Student: The target is a DUF3783 domain-containing protein from Spirochaetales, possibly just one domain of it: MNNPVIVMHGFTHEQMISIMRAAKAAAKEAGVDPLSIAFSSSTPTNMEWKLKDLIAEVREEHEYMKKNPPNGGRVV

The starting nanobody, numbered sequentially, is: QVQLQESGGGLVQAGGSLRLSCAASGYTSSIRGMGWYRQAPGKEREFVAAILSSGAINYADSVKGRFTISRDNAKNTVYLQMNSLKPEDTAVYYCAADVSLLRGLDYWGQGTQVTVSS

A model of the two together, with the target as the first chain:
């Protein structure tokens, strides 16, 4: 599994949404499927996980949400 | 919404053992990881251990080999077995759960006091 992962830290929710939109636009220009990108906003709890384990969990969550979209399929 | 309830804290002599429990209730199917954090008076909260939905386990260096984290999925409960306790382990121990890595949503318990006397 090689979906790209972007972890953000220190942004407000609104800032995170804006950055995700820009990253998806840039990814499209670079030949990356924007819907393949798994995003995460770090928390005090997961800041201490090994990075490889965090990345794996973010990828798994992303795939789960693609298959089980909440409230009509809106994706952040 | 997830609620976390810690139990098992108390007073113990150095070299002793305690087992902490953290029971999760509410929307627990979204939990991506659960773990333990501790805070001594006047100090920053510090990581102790975490167990992830994948089964991956992470420990702080200061507790490795002495503490063991485990999970009972049927009860949505995480345990911390603390052996060879030292006075420096004295702290309030908090359980925490990550329920959305995308949104950065974590929930915290109220904490349980662990006191290790010399």
């Amino acid at each position: 599994m090689n979906n790209p992962v972007i972890v953000m830290h220190g942004f407000t929710h609104e800032q995170m949404i804006s950055i995700m939109r820009a990253a998806k636009a840039a990814a499209k220009e670079a030949g990356v499927d924007p819907l393949s990108i798994a995003f995460s906003s770090s928390t005090p709890t997961n800041m201490e996980w090994k990075l490889k384990d965090l990345i794996a969990e973010v990828r798994e969550e992303h795939e789960y949400m693609k298959k089980n979209p909440p409230n009509g399929g809106r994706v952040v | 919404q997830v609620q976390l309830q810690e139990s098992g804290g108390g007073l113990v002599q150095a070299g002793g053992s305690l087992r902490l429990s953290c029971a999760a209730s509410g929307y627990t199917s979204s939990i991506r990881g659960m773990g333990w954090y501790r805070q001594a008076p006047g100090k920053e909260r510090e990581f102790v251990a975490a167990i992830l939905s994948s089964g991956a386990i992470n420990y702080a260096d200061s507790v490795k080999g002495r503490f063991t984290i485990s999970r009972d999925n049927a009860k949505n409960t995480v345990y911390l077995q603390m052996n060879s306790l030292k006075p420096e382990d004295t702290a309030v121990y908090y359980c925490a759960a990550d329920v959305s890595l995308l949104r950065g949503l974590d929930y915290w318990g109220q904490g349980t006091q662990v006191t290790v006397s010399s």

The structures and effects discussed here are computed by a model, so they are plausible but untested.

What does L52Y/L105Y do?

Tutor: Binder L52, in CDR2, rests against target W49, D53 and E57, while L105, in CDR3, only grazes target T43. Predicted affinity decreases sharply, and the model cannot place the binder reliably. Tyrosine may be too bulky, though either mutation could be responsible.

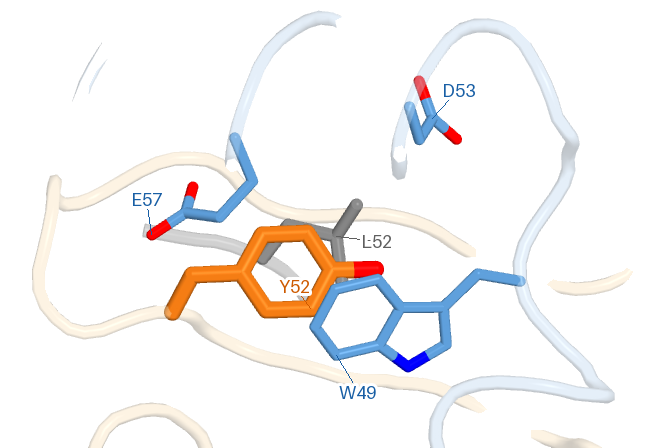
L52Y beside target W49, D53 and E57, with the old side chain gray, the new one orange and target residues blue, as in all the close-ups. Each close-up shows one of several predicted models, with close polar atoms joined by dashes; the text counts only contacts that most of the models share.

Student: What about N58G/L101S?

Tutor: N58, in CDR2, hydrogen-bonds to target D53 and the K50 backbone. L101, in CDR3, lies against target W49, E57, V58 and E61, and its backbone bonds to S40, S41 and E61. There is a large decrease in predicted affinity. G58 makes no lasting contact, and S101 keeps only a backbone bond to target S41. Both side chains shrink, so the lost contact is a likely cause, but their shares can't be separated.

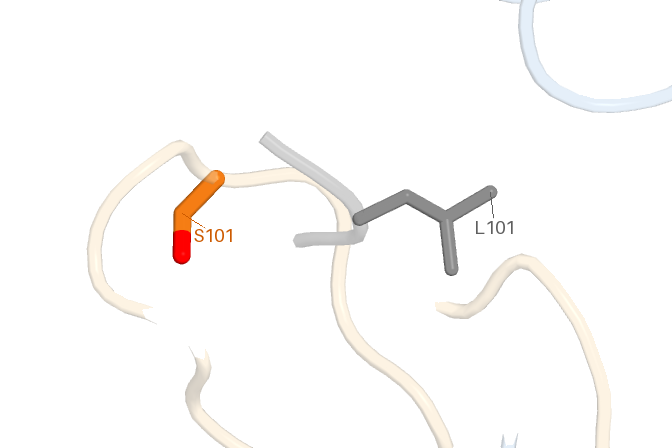
L101S, with the old binder laid onto the new pose and no target residue near enough to draw.

Student: And L102I?

Tutor: L102, in CDR3, touches target M20, F39 and M65, with backbone bonds to S41 and E61. Predicted affinity is essentially unchanged. Isoleucine loses M20 and S41 but keeps the rest, so this hydrophobic patch seems to accept a similar side chain. The starting design remains the running best.

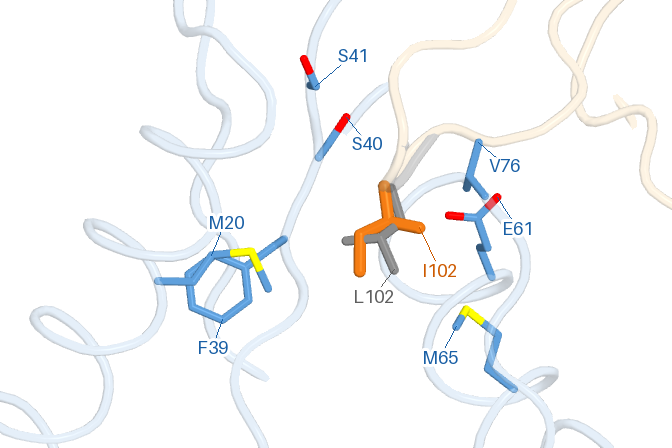
L102I near target M20, F39, S41, E61 and M65.

Student: How does N58K/D98L fare?

Tutor: N58 has its bonds to target K50 and D53. D98, in CDR3, hydrogen-bonds to target T43, T45 and N46 and touches W49. Predicted affinity increases, making this variant the running best. K58 lies along target E48 and bonds to its backbone, while L98 packs against T43, N46 and W49. Binder S29 and D106 also gain bonds to target Y64 and T43, respectively. Leucine may avoid the cost of burying a charge beside tryptophan, and lysine suits an acidic neighbor, but neither can be credited alone.

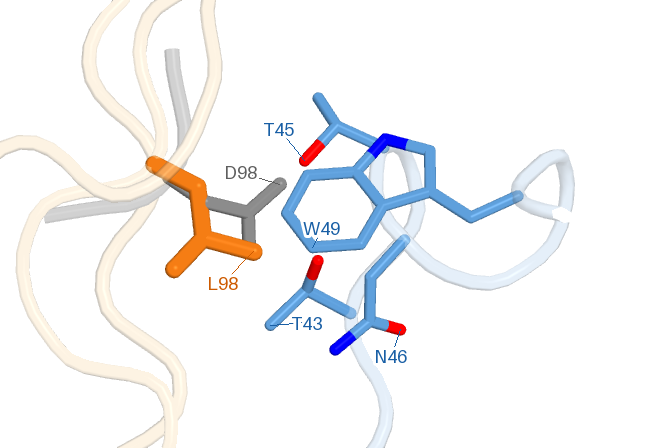
D98L among target T43, T45, N46 and W49.

Student: With both carried forward, what does L101R do?

Tutor: L101 now nestles among target N46, W49, E57, V58 and E61. Predicted affinity decreases steeply, with no dependable binding mode. Despite the nearby glutamates, a long, charged side chain probably fits this partly hydrophobic pocket poorly.

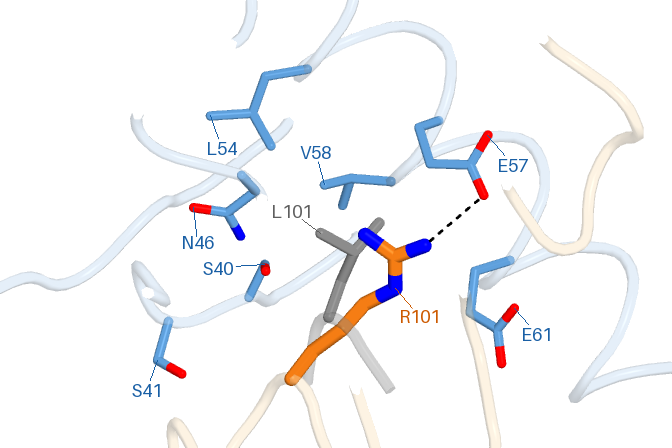
L101R with target S40, S41, N46, L54, E57, V58 and E61.

Student: What happens with S53D?

Tutor: Binder S53, in CDR2, hydrogen-bonds to target E57 through both side chain and backbone. The mutation brings a large decrease in predicted affinity. The aspartate holds no stable contact, presumably because it replaces a hydrogen-bond donor with a charge that repels E57.

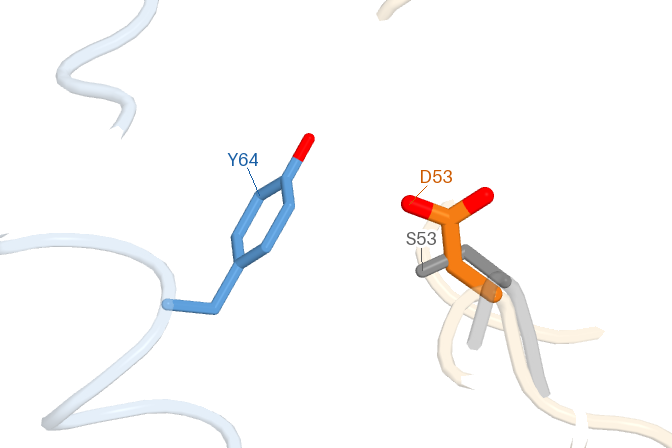
S53D, with the old binder laid onto the new pose and target Y64 drawn.

Student: And G104Y?

Tutor: G104, in CDR3, just brushes target S41 and T43. Predicted affinity decreases greatly, and the binder's position becomes uncertain. There may be no room for a ring, or the loop may need glycine's backbone freedom.

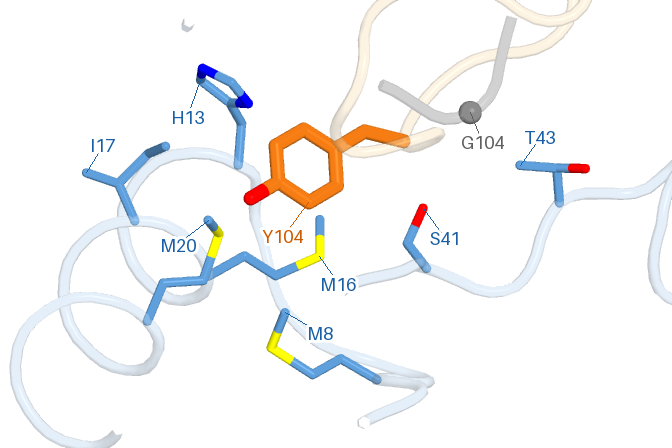
G104Y with target M16, I17, M20, S41 and T43.

Student: What comes of S53Y/L102V?

Tutor: S53 bonds to target E57, and L102 covers target M20 and F39 while its backbone bonds to S41 and E61. Predicted affinity again decreases heavily. Y53 hardly reaches E57, and binder R32 trades its salt bridge with E57 for one with E61. V102 keeps its packing but loses the S41 bond. Since isoleucine lost that bond without apparent cost, I suspect position 53, though this variant doesn't isolate it.

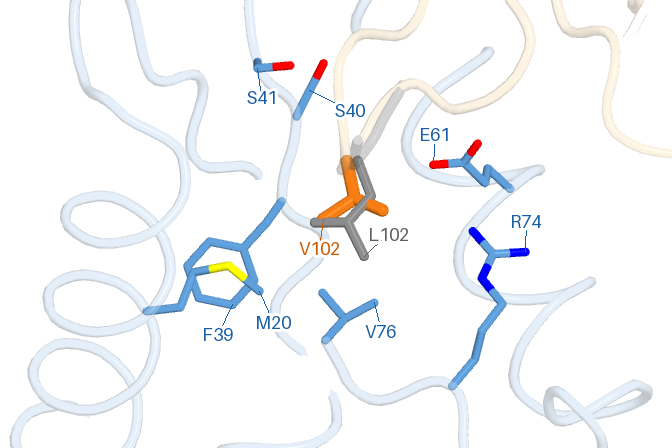
L102V near target M20, F39, S41 and E61.

Student: How about L101H?

Tutor: L101 fills the pocket lined by target N46, W49, E57, V58 and E61. The decrease in predicted affinity is large. Yet histidine keeps those neighbors and adds a hydrogen bond to N46, so its own contacts don't explain the result. Binder R32 and S53 lose a salt bridge and a backbone bond to target E57, which may mean the polar ring unsettles the fit.

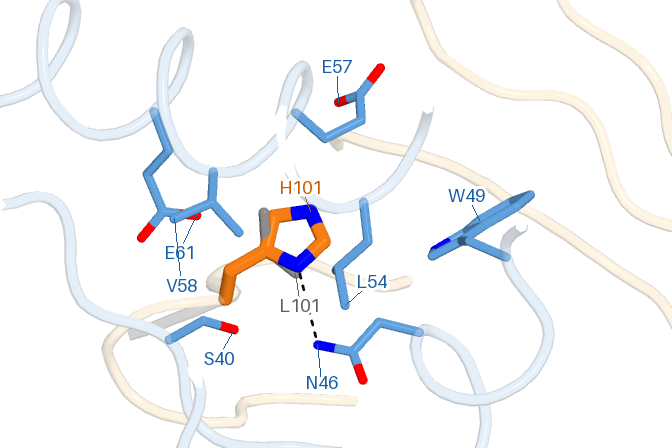
L101H among target N46, W49, E57, V58 and E61.

Student: What does R32F/G33R do?

Tutor: In CDR1, R32 forms a salt bridge with target E57 and leans on E60 and E61, while G33 is only faintly in touch with target W49. Predicted affinity decreases drastically, and no trustworthy complex emerges. Removing a charge from this acidic helix could be the cause, as could crowding a tight spot with arginine.

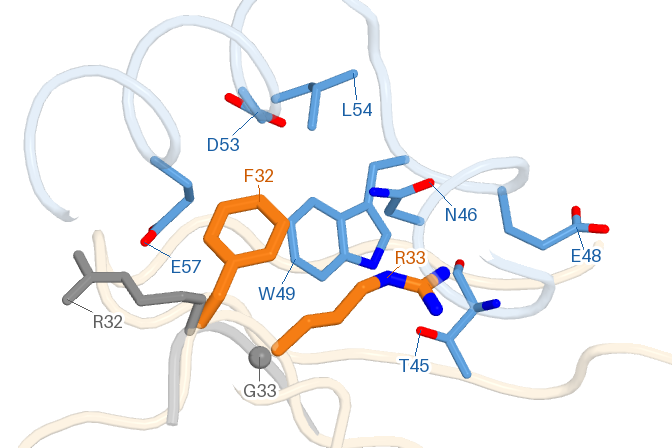
R32F/G33R laid onto the earlier design's pose, with target W49, D53 and E57 among the residues drawn.

Student: And L101K?

Tutor: Here lysine replaces the leucine held between target W49, V58 and the glutamates. Predicted affinity decreases sharply, leaving the binding mode unresolved. Arginine, histidine and lysine are all more polar than leucine and differently shaped, which suggests this pocket prefers a compact hydrophobic group.

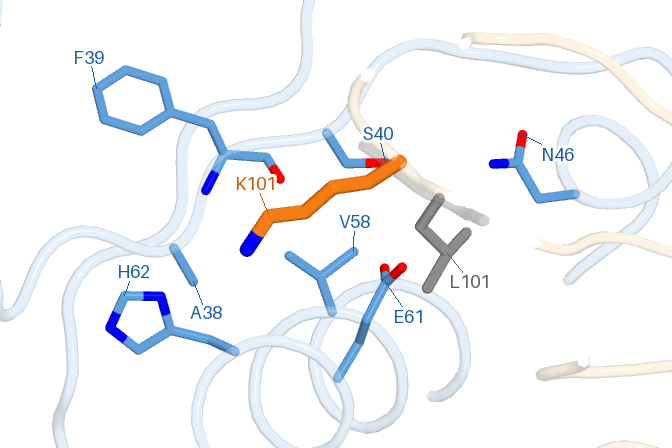
L101K with target F39, S40, N46, V58, E61 and H62.

Student: What about D106L?

Tutor: D106, in CDR3, sits against target T43 and T45, hydrogen-bonding to both and to the T45 backbone. A steep decrease in predicted affinity follows, and the model finds no convincing placement. Leucine cannot accept those bonds, so a swap that was accommodated at 98 seems unsuited here.

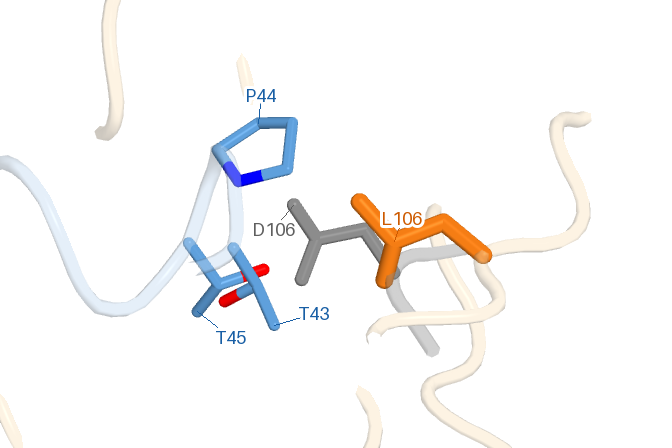
D106L beside target T43, P44 and T45.

Student: How does A96S/S100R turn out?

Tutor: Both are in CDR3, where A96 skims target T45 and S100 skims target E61. Predicted affinity decreases, though less severely. The new side chains remain marginal, and arginine forms no salt bridge. Binder S29 loses its bond to target Y64 and contacts shift around L101 and L102, but no clear cause stands out.

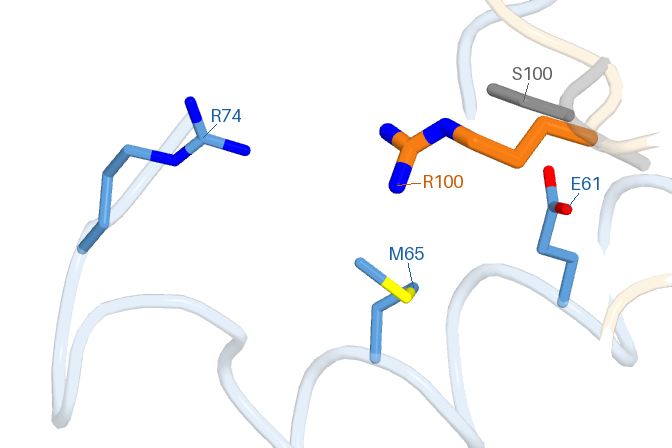
S100R near target E61, M65 and R74.

Student: And S30N?

Tutor: S30, in CDR1, makes only slight contact with target Y64. Predicted affinity increases, and this variant becomes the running best. N30 hydrogen-bonds to target E61 and packs against E61 and Y64, while binder S29 also settles against Y64. The longer amide probably reaches partners that serine cannot.

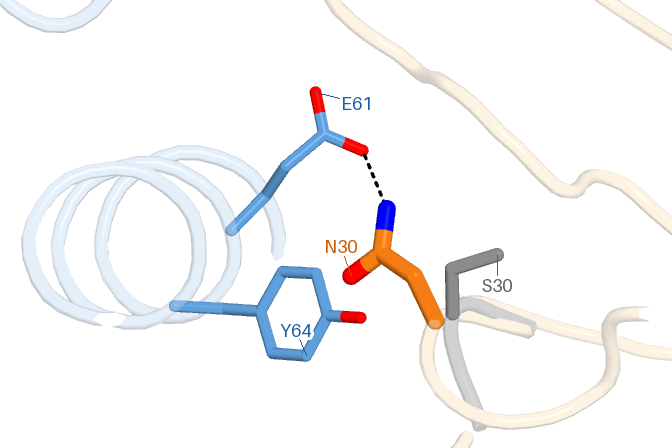
S30N beside target E61 and Y64.

Student: From there, what does N30P do?

Tutor: N30 has that bond to target E61 and its contact with Y64. Predicted affinity stays about level, so the running best keeps asparagine. Proline still packs on Y64, although the E61 bond goes, as do bonds from binder Y27 and S29 to Y64. Covering Y64 may therefore matter more than any one hydrogen bond here.

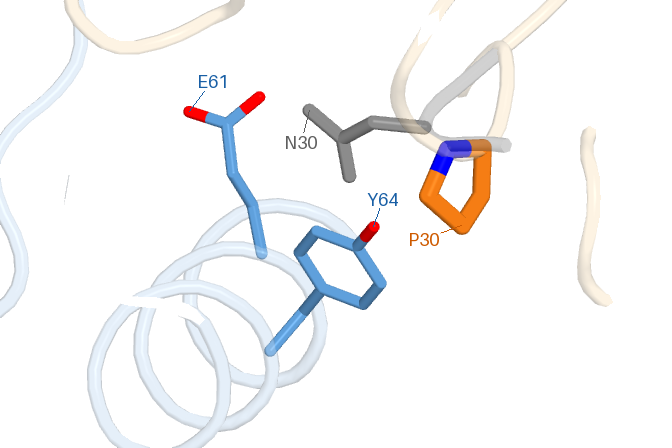
N30P beside target E61 and Y64.

Student: What is the effect of L98F?

Tutor: L98 rests on target T43, N46 and W49. Predicted affinity decreases by a wide margin. Phenylalanine keeps W49 but exchanges T43 and N46 for T45, and binder Y27 and S29 lose their hold on target Y64. The larger ring probably shifts the whole binder, and a new salt bridge from K58 to target D53 doesn't compensate.

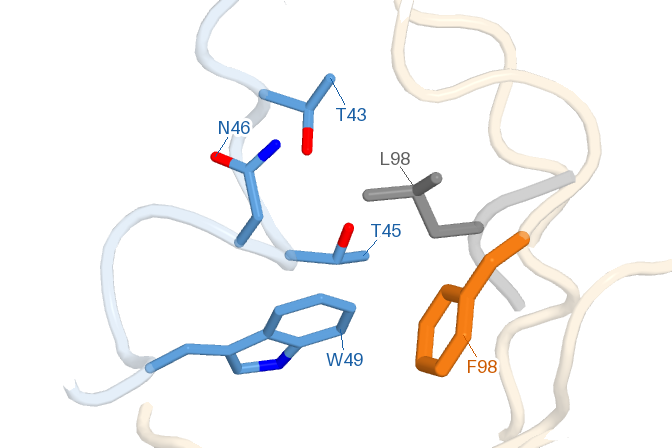
L98F among target T43, T45, N46 and W49.

Student: And A56S?

Tutor: A56, in CDR2, lies at the fringe of target D53. Predicted affinity holds roughly steady. Serine is just as peripheral, so its hydroxyl apparently adds little, and the running best retains alanine.

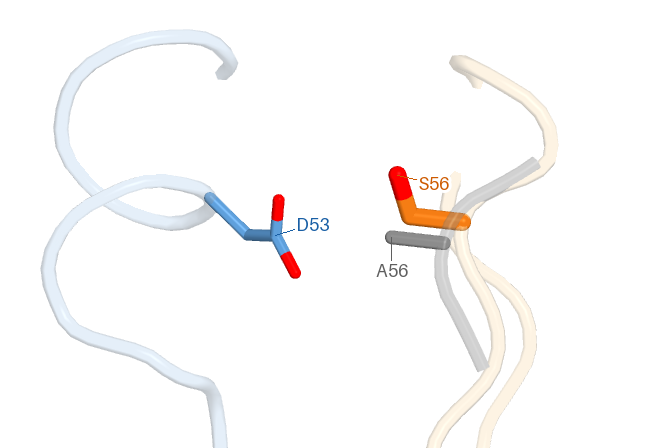
A56S near target D53.

Student: What about Y27I/D106K?

Tutor: Y27, in CDR1, hydrogen-bonds to target Y64, and D106 bonds to target T43 and T45. Predicted affinity decreases sharply, with no reliable arrangement of the complex. Neither new side chain can reproduce those bonds. The D106L result makes losing aspartate a plausible explanation, but Y27I may contribute.

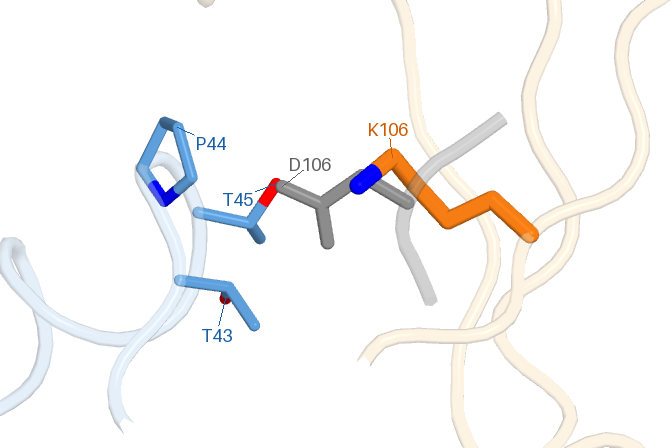
D106K beside target T43, P44 and T45.

Student: Which design is best overall?

Tutor: The one carrying S30N/N58K/D98L. Its predicted affinity is far above that of the start, and the model is confident about its interface: QVQLQESGGGLVQAGGSLRLSCAASGYTSNIRGMGWYRQAPGKEREFVAAILSSGAIKYADSVKGRFTISRDNAKNTVYLQMNSLKPEDTAVYYCAALVSLLRGLDYWGQGTQVTVSS

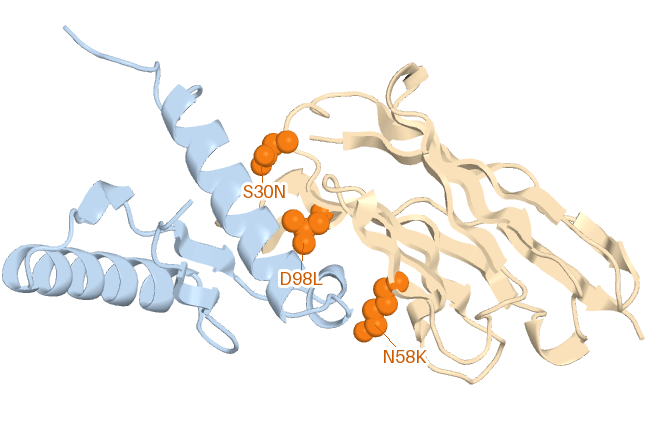
The whole final complex, with the target pale blue, the binder pale orange and side chains that differ from the start shown as orange spheres.

Student: So what does this target want from a binder?

Tutor: The predictions favor a CDR3 with medium-sized aliphatic side chains: leucine at 101 against target W49 and V58, leucine at 98 beside W49, and leucine or isoleucine at 102 on F39. Aspartate at 106 supplies hydrogen bonds to target T43 and T45, and glycine suits 104.

On the acidic helix, they favor keeping binder R32, S53 and S54 as partners for target E57, with L52 alongside, and asparagine or proline at 30 against target Y64. Lysine at 58 fits near target E48, though its benefit can't be separated from that of L98.

They disfavor polar or charged side chains at 101, aromatic bulk at 98 or 104, a negative charge at 53, and giving up the aspartate at 106.